The target is a protein from Enterobacterales that contains a C-type lysozyme inhibitor domain. The site is a set of strands bearing aromatic and polar side chains, bordered by loops with several acidic residues.

Target sequence: MKKAIIATLAGFTLAGCSQFSHQTESPTEELHYQCGTLPLTITLDKPAQQVSMVLDGEQLKLKQIESASGTQYSDGHYTFWSKGNQAFVQRGENVIIDDCVQK

Starting nanobody sequence: QVQLAETGGGLVQPGGARTLSCAASESIINFPVMGWYRQAPGKPRELVAEIIGKRKKHYGDSLKGRFTISRDNAANTVNLQMNNLAPEDTALYYCNAIRIVGIDSYEYWGQGTQVTVSS

Co-folded model of the target and the binder:
């Protein structure tokens, strides 16, 4: 009983607790944009090919997808698009945050 | 099917100026990225200028100061003002537009308009 539990815990601790170690340890970078008068902070996770941001009080996680030009991240509803130091955000087909320049 | 139509090409003298215009078959508001590219004989196609969003402009490295891109939403065109033209500016100039819808993006090209700077 105690040996089987210890072996399970040891295997659990030595074989890796995957719940929070690798999924949360991906390197991230904050990108700071000024979009006219609106500051916008993007968290970029290159290994996960994902950006995240807070928009209207909601946390968005947007996956990188193939784009005809620039770099495009989307969840199917919101899109963050960037090229060089410039970016914009769309909801559906509408640009809702425009004229972003990375500070 | 989105169509882009370039106008304003032709023969121009060295030092001259020319404005190219790109008209779209639908509102250019639908294209958050629009621009101009050119291809000279025997050379790869290269970026001349692009507008990202409403106002943010980007120019090819060798073209700064001579060329200006603008959107005219009322006329539904994207224009390229070219000044102080030289023989090395001789090329086929293409309009380009990008439509972005969620997880999709679509790229459109015009057929091009020839600009020839006489030597």
């Amino acid at each position: 009983m105690k040996k089987a539990i210890i072996a399970t815990l040891a295997g659990f601790t030595l074989a890796g607790c995957s719940q929070f170690s690798h999924q949360t340890e991906s390197p991230t970078e904050e990108l700071h944009y000024q979009c006219g008068t609106l500051p916008l902070t993007i968290t970029l996770d290159k290994p996960a090919q994902q950006v995240s941001m807070v928009l209207d009080g909601e946390q968005l996680k947007l996956k990188q997808i193939e784009s005809a030009s620039g770099t495009q991240y989307s969840d199917g509803h919101y899109t963050f698009w960037s090229k060089g130091n410039q970016a914009f955000v769309q909801r559906g087909e509408n640009v809702i945050i425009d004229d972003c320049v990375q500070k | 099917q989105v169509q882009l139509a370039e106008t304003g090409g032709g023969l121009v003298q060295p030092g001259g100026a020319r404005t190219l215009s790109c008209a779209a078959s639908e509102s250019i508001i639908n294209f958050p990225v629009m621009g101009w590219y050119r291809q000279a004989p025997g050379k790869p196609r290269e970026l001349v200028a692009e507008i990202i969003g409403k106002r943010k402009k980007h120019y090819g490295d060798s073209l700064k100061g001579r060329f200006t891109i603008s959107r005219d939403n009322a006329a539904n065109t994207v224009n390229l003002q070219m000044n102080n033209l030289a023989p090395e500016d001789t090329a086929l100039y293409y309009c380009n537009a990008i439509r972005i819808v969620g997880i999709d993006s679509y790229e459109y090209w015009g057929q091009g308009t020839q600009v020839t700077v006489s030597s």

Every structure here is predicted, and every binding outcome is inferred from those predictions rather than measured. Residues are numbered sequentially along each chain, not by an antibody scheme. All edits are to the binder, in its three binding loops, CDR1, CDR2 and CDR3. The starting nanobody is the first running best.

## Design 1: I100V

With I100V in CDR3, predicted affinity is far lower. Ile100 lies against target Thr79, Trp81, Phe88 and Gln90. Valine, one carbon shorter, picks up target Gln72 but loses both aromatic rings, which probably accounts for the drop.

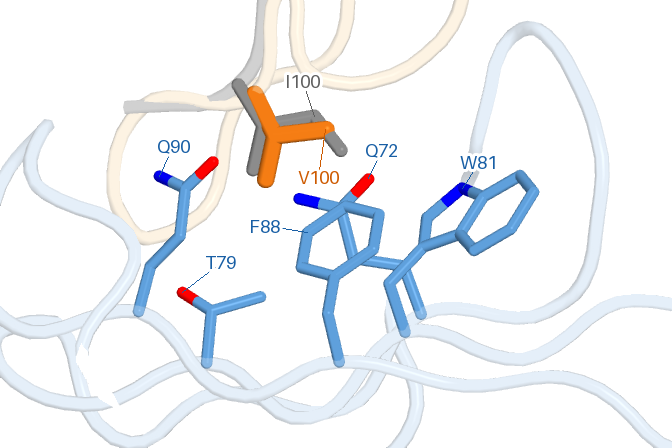
I100V, with the old side chain in gray, the new one in orange, and target Gln72, Thr79, Trp81, Phe88 and Gln90 in blue. In every panel, a dashed line is a polar contact in that particular model; only those that persist from model to model count as bonds in the text.

## Design 2: I52F and I98W

The design combining I52F and I98W is predicted to bind far worse. Ile52 in CDR2 originally contacts target Trp81, Gln86 and Phe88, while Ile98 in CDR3 meets target Ser69. The edited binder cannot be placed reliably. Either large ring may crowd the interface.

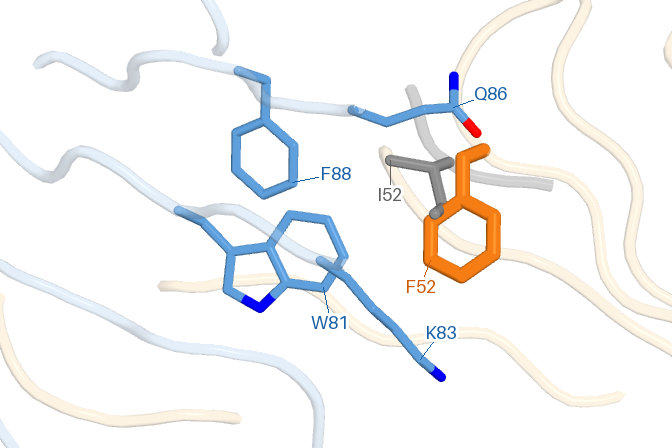
I52F, with target Trp81, Lys83, Gln86 and Phe88.

## Design 3: I100L

I100L leaves predicted affinity about the same, and is not kept. Leucine gives up target Thr79 but still covers Trp81, Phe88 and Gln90. An equally large hydrophobic side chain seems adequate despite its different branching.

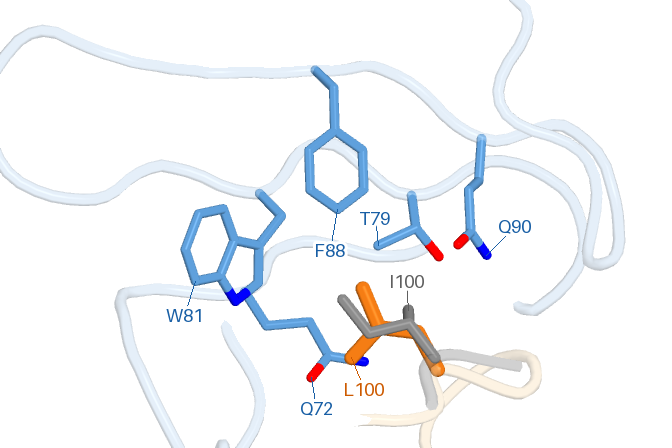
I100L, with target Gln72, Thr79, Trp81, Phe88 and Gln90.

## Design 4: G102R

Predicted affinity is much lower with G102R in CDR3. The backbone of Gly102 hydrogen-bonds to target Gln72, Ser74 and Thr79, whereas arginine yields no dependable model of the complex. A long, charged side chain may not fit where the loop approaches so closely.

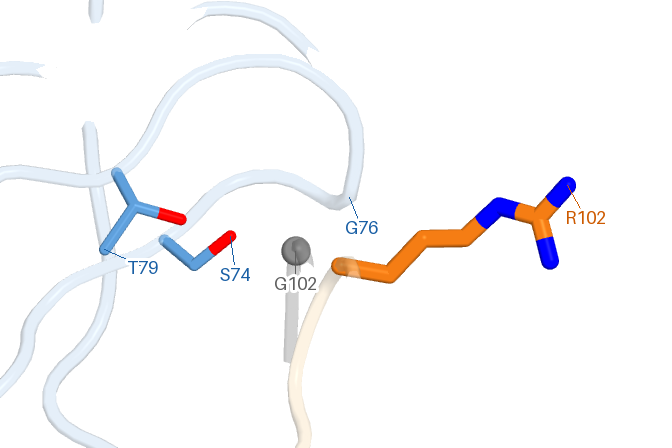
G102R, with target Ser74, Gly76 and Thr79.

## Design 5: I98L

With I98L, the nanobody is predicted to bind about as well as before. Leucine retains target Ser69 and adds Trp81, but binder Gly102 and Asp104 lose their backbone hydrogen bonds to target Gln72. The gain and losses may cancel, and Ile98 stays.

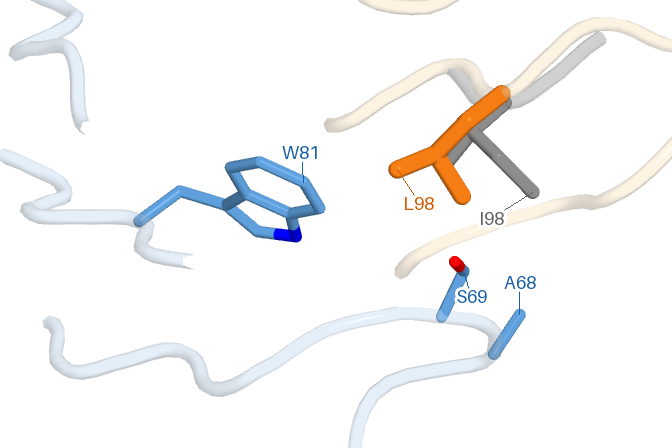
I98L, with target Ala68, Ser69 and Trp81.

## Design 6: V101T

The V101T design is predicted to bind better and becomes the running best. Threonine preserves this CDR3 position's contact with target Glu93, and its backbone takes over the hydrogen bonds to target Gln72 and Thr79 from binder Gly102. It resembles valine in shape but carries a hydroxyl, which plausibly suits an acidic neighbor.

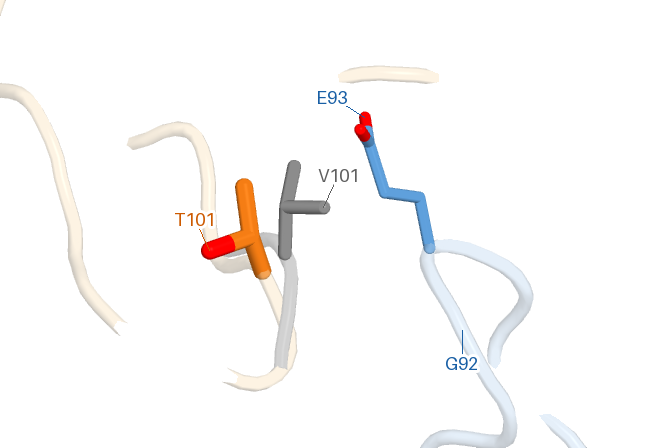
V101T, with target Gly92 and Glu93.

## Design 7: I52L and I98T

Together, I52L and I98T lower predicted affinity. Leu52 holds target Trp81 and Gln86 but loses Phe88, while Thr98 still meets target Ser69. Binder Arg55 also loses its backbone hydrogen bond to target Asp99. Poorer aromatic packing is a plausible cause, though neither edit is tested alone.

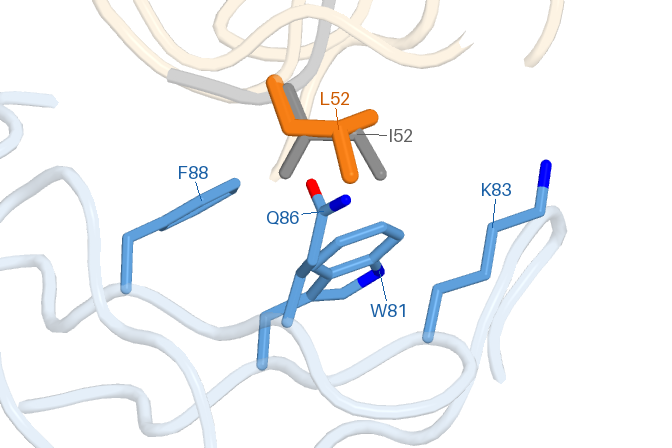
I52L, with target Trp81, Lys83, Gln86 and Phe88.

## Design 8: G53N and I100L

Pairing G53N with I100L makes little difference to predicted affinity, and neither is kept. Gly53 in CDR2 only grazes the target, whereas asparagine contacts target Val95 and hydrogen-bonds to Asp98. Leu100 preserves isoleucine's contacts. Binder Lys54, Arg55 and Thr101 lose backbone hydrogen bonds, perhaps offsetting the additions.

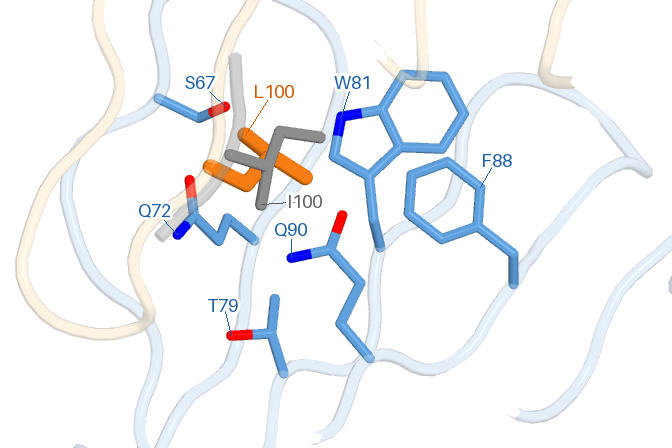
I100L, with target Ser67, Gln72, Thr79, Trp81, Phe88 and Gln90.

## Design 9: I100V

I100V, now beside binder Thr101, leaves predicted affinity essentially unchanged. Valine again loses target Phe88, but this time retains Trp81, which may explain the contrast with design 1. The same edit can behave differently once a neighbor changes. The running best keeps Ile100.

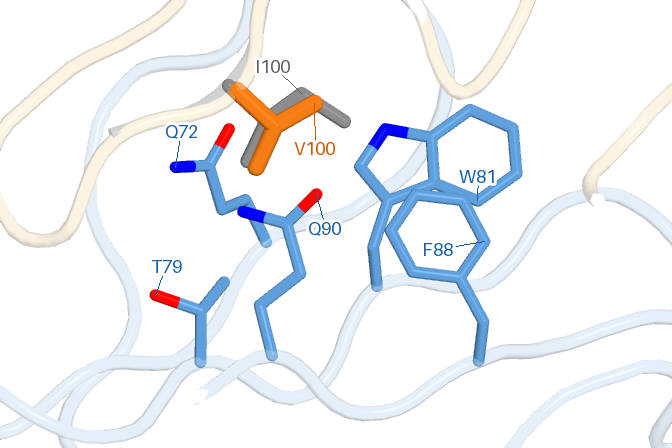
I100V, with target Gln72, Thr79, Trp81, Phe88 and Gln90.

## Design 10: P32V and T101V

With P32V and T101V, the nanobody is predicted to bind far worse. Pro32 in CDR1 rests on target Phe88, and the Thr101 backbone bonds to target Gln72 and Thr79. Their replacements give no trustworthy bound arrangement. Undoing the earlier gain probably contributes, and losing proline's rigidity may too.

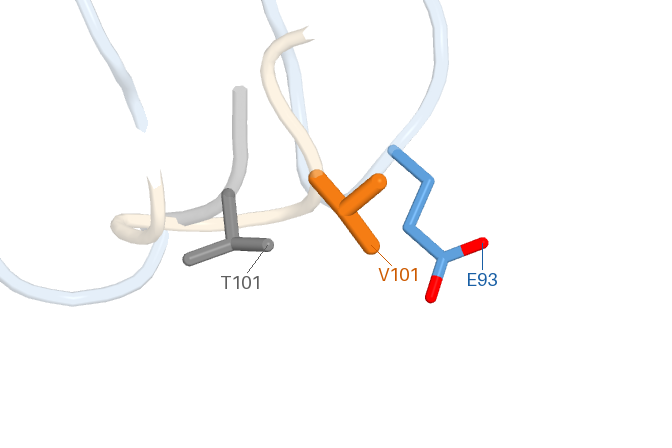
T101V, with target Glu93.

## Design 11: D104N

Predicted affinity holds steady with D104N in CDR3, so Asp104 stays. Both residues hydrogen-bond to target Gln72 through the backbone, suggesting that the side chain's charge matters little.

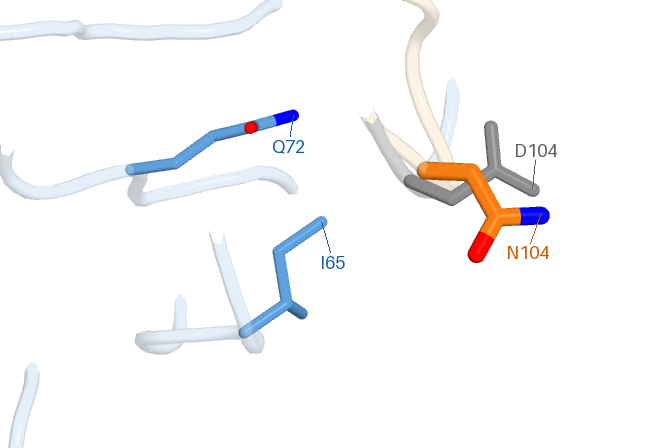
D104N, with target Ile65 and Gln72.

## Design 12: V33F

V33F in CDR1 gives far lower predicted affinity. Valine touches both target Trp81 and Phe88, while phenylalanine touches only Trp81. A compact side chain apparently fits against this aromatic pair better than another ring does.

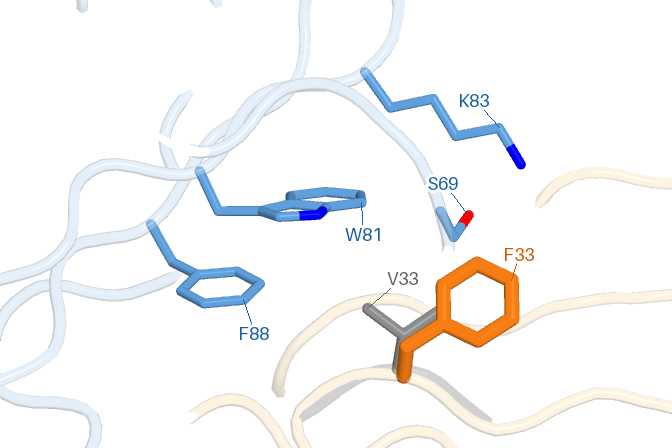
V33F, with target Ser69, Trp81, Lys83 and Phe88.

## Design 13: S105L

The S105L design is predicted to bind much worse. Ser105 in CDR3 hydrogen-bonds to the backbone of target Ala68. Leucine has no hydroxyl to do so and merely brushes the surface. The backbone bonds to target Gln72 and Thr79 also shift from binder Thr101 to Gly102, and binder Asp104 loses its own, suggesting a disturbed loop.

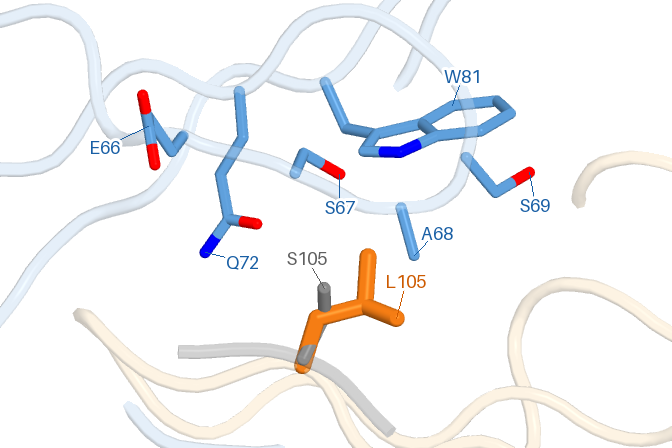
S105L, with target Ser67, Ala68, Ser69, Gln72 and Trp81.

## Design 14: S105H

Predicted affinity is lower with S105H. Histidine retains the bond to target Ala68, adds one to Gln72 and leans on Ser67. However, binder Ile98 leaves target Ser69, and binder Arg55 and Thr101 lose backbone bonds. Accommodating the ring seems to cost more than it returns.

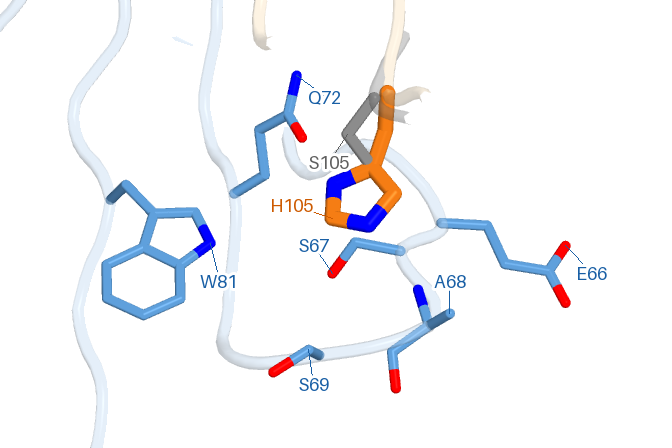
S105H, with target Ser67, Ala68, Ser69, Gln72 and Trp81.

## Design 15: S105E

With S105E, the binder is predicted to bind far worse. Glutamate hydrogen-bonds to target Ser67, Gln72 and Trp81 as well as Ala68, yet binder Ile98 loses its packing and binder Thr101 its backbone bonds. All three replacements for serine are larger and disrupt Thr101's bonding, so small size probably matters here.

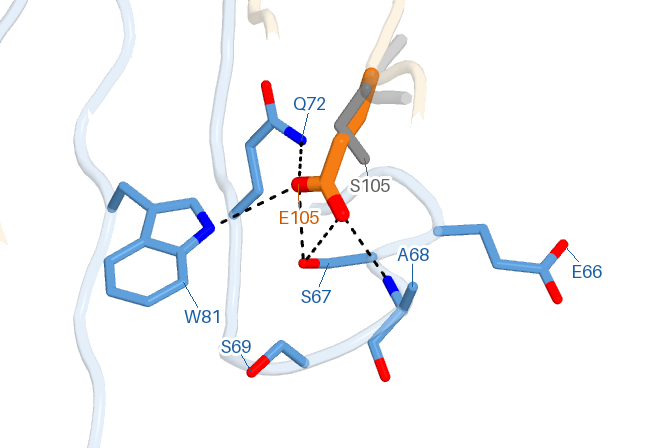
S105E, with target Ser67, Ala68, Ser69, Gln72 and Trp81.

## Design 16: H58N

H58N in CDR2 gives higher predicted affinity and joins V101T in the running best. Histidine has no consistent partner, whereas asparagine hydrogen-bonds to target Gln86. Amides can both donate and accept hydrogen bonds, and this pairing likely explains the gain.

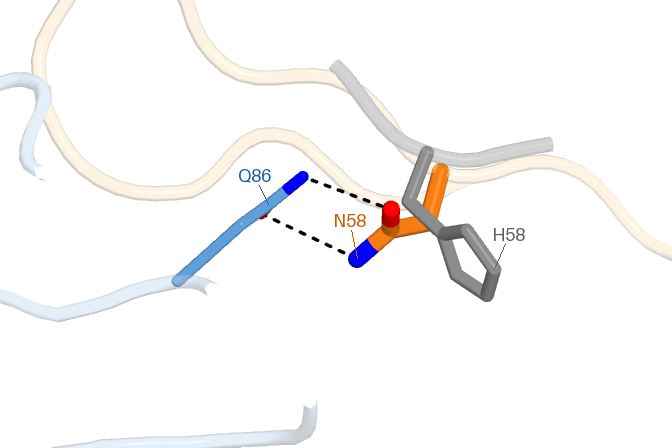
H58N, with target Gln86.

## Design 17: K56R and G102P

The design adding K56R and G102P is predicted to bind better, and both edits are kept. In CDR2, Arg56 retains lysine's contacts with target Asp99 and target Val101, reaches Gln86, and forms a salt bridge with Asp99. Pro102 keeps the backbone bond to target Ser74 and trades glycine's bond to target Gly76 for packing against Gly76, His77 and Gly92. Binder Arg55 and Thr101 lose backbone bonds to target Asp99 and Thr79, respectively. Charge pairing, a snug and stiffer loop, or both could be responsible, since the edits are not tested separately.

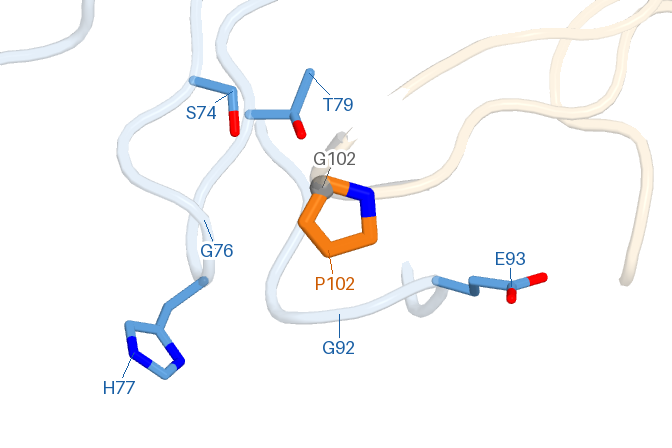
G102P, with target Ser74, Gly76, His77, Thr79, Gly92 and Glu93.

## What the target wants

Design 17 is the overall best. It carries K56R, H58N, V101T and G102P, and is predicted to bind far better than the starting nanobody.

Final sequence: QVQLAETGGGLVQPGGARTLSCAASESIINFPVMGWYRQAPGKPRELVAEIIGKRRKNYGDSLKGRFTISRDNAANTVNLQMNNLAPEDTALYYCNAIRITPIDSYEYWGQGTQVTVSS

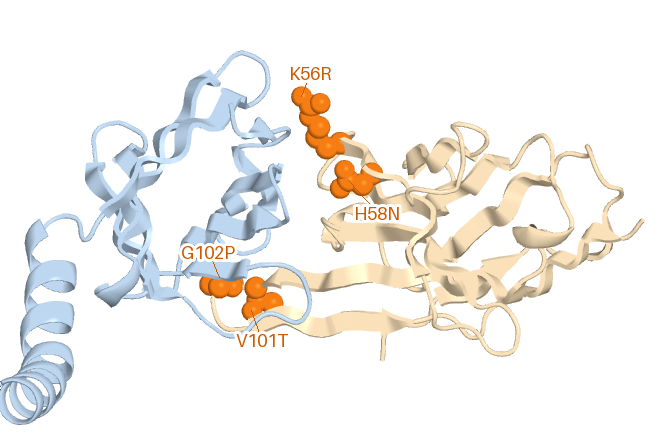
The final complex, with the target in pale blue, the binder in pale orange, and side chains that differ from the start as orange spheres.

The predictions favor compact hydrophobic side chains over target Trp81 and Phe88, supplied by binder Pro32, Val33, Ile52 and Ile100. Position 100 tolerates leucine, but accepts valine only in the Thr101 background, where it still reaches target Trp81.

Around this core, they favor polar partners: binder Thr101 beside target Glu93, binder Asn58 at target Gln86, and a small serine at binder position 105 for the backbone of target Ala68. Binder Arg56 and Pro102 are favored as a pair. Binder Glu50 and Arg99 form salt bridges with target Lys83 and Glu93, respectively, although no edit tests their importance.

The predictions disfavor extra bulk at binder positions 33 and 105, arginine at 102, large rings at 52 and 98 together, and the pairs I52L with I98T and P32V with T101V. New contacts often come at the expense of backbone hydrogen bonds elsewhere, so each edit is best judged across the whole modelled interface.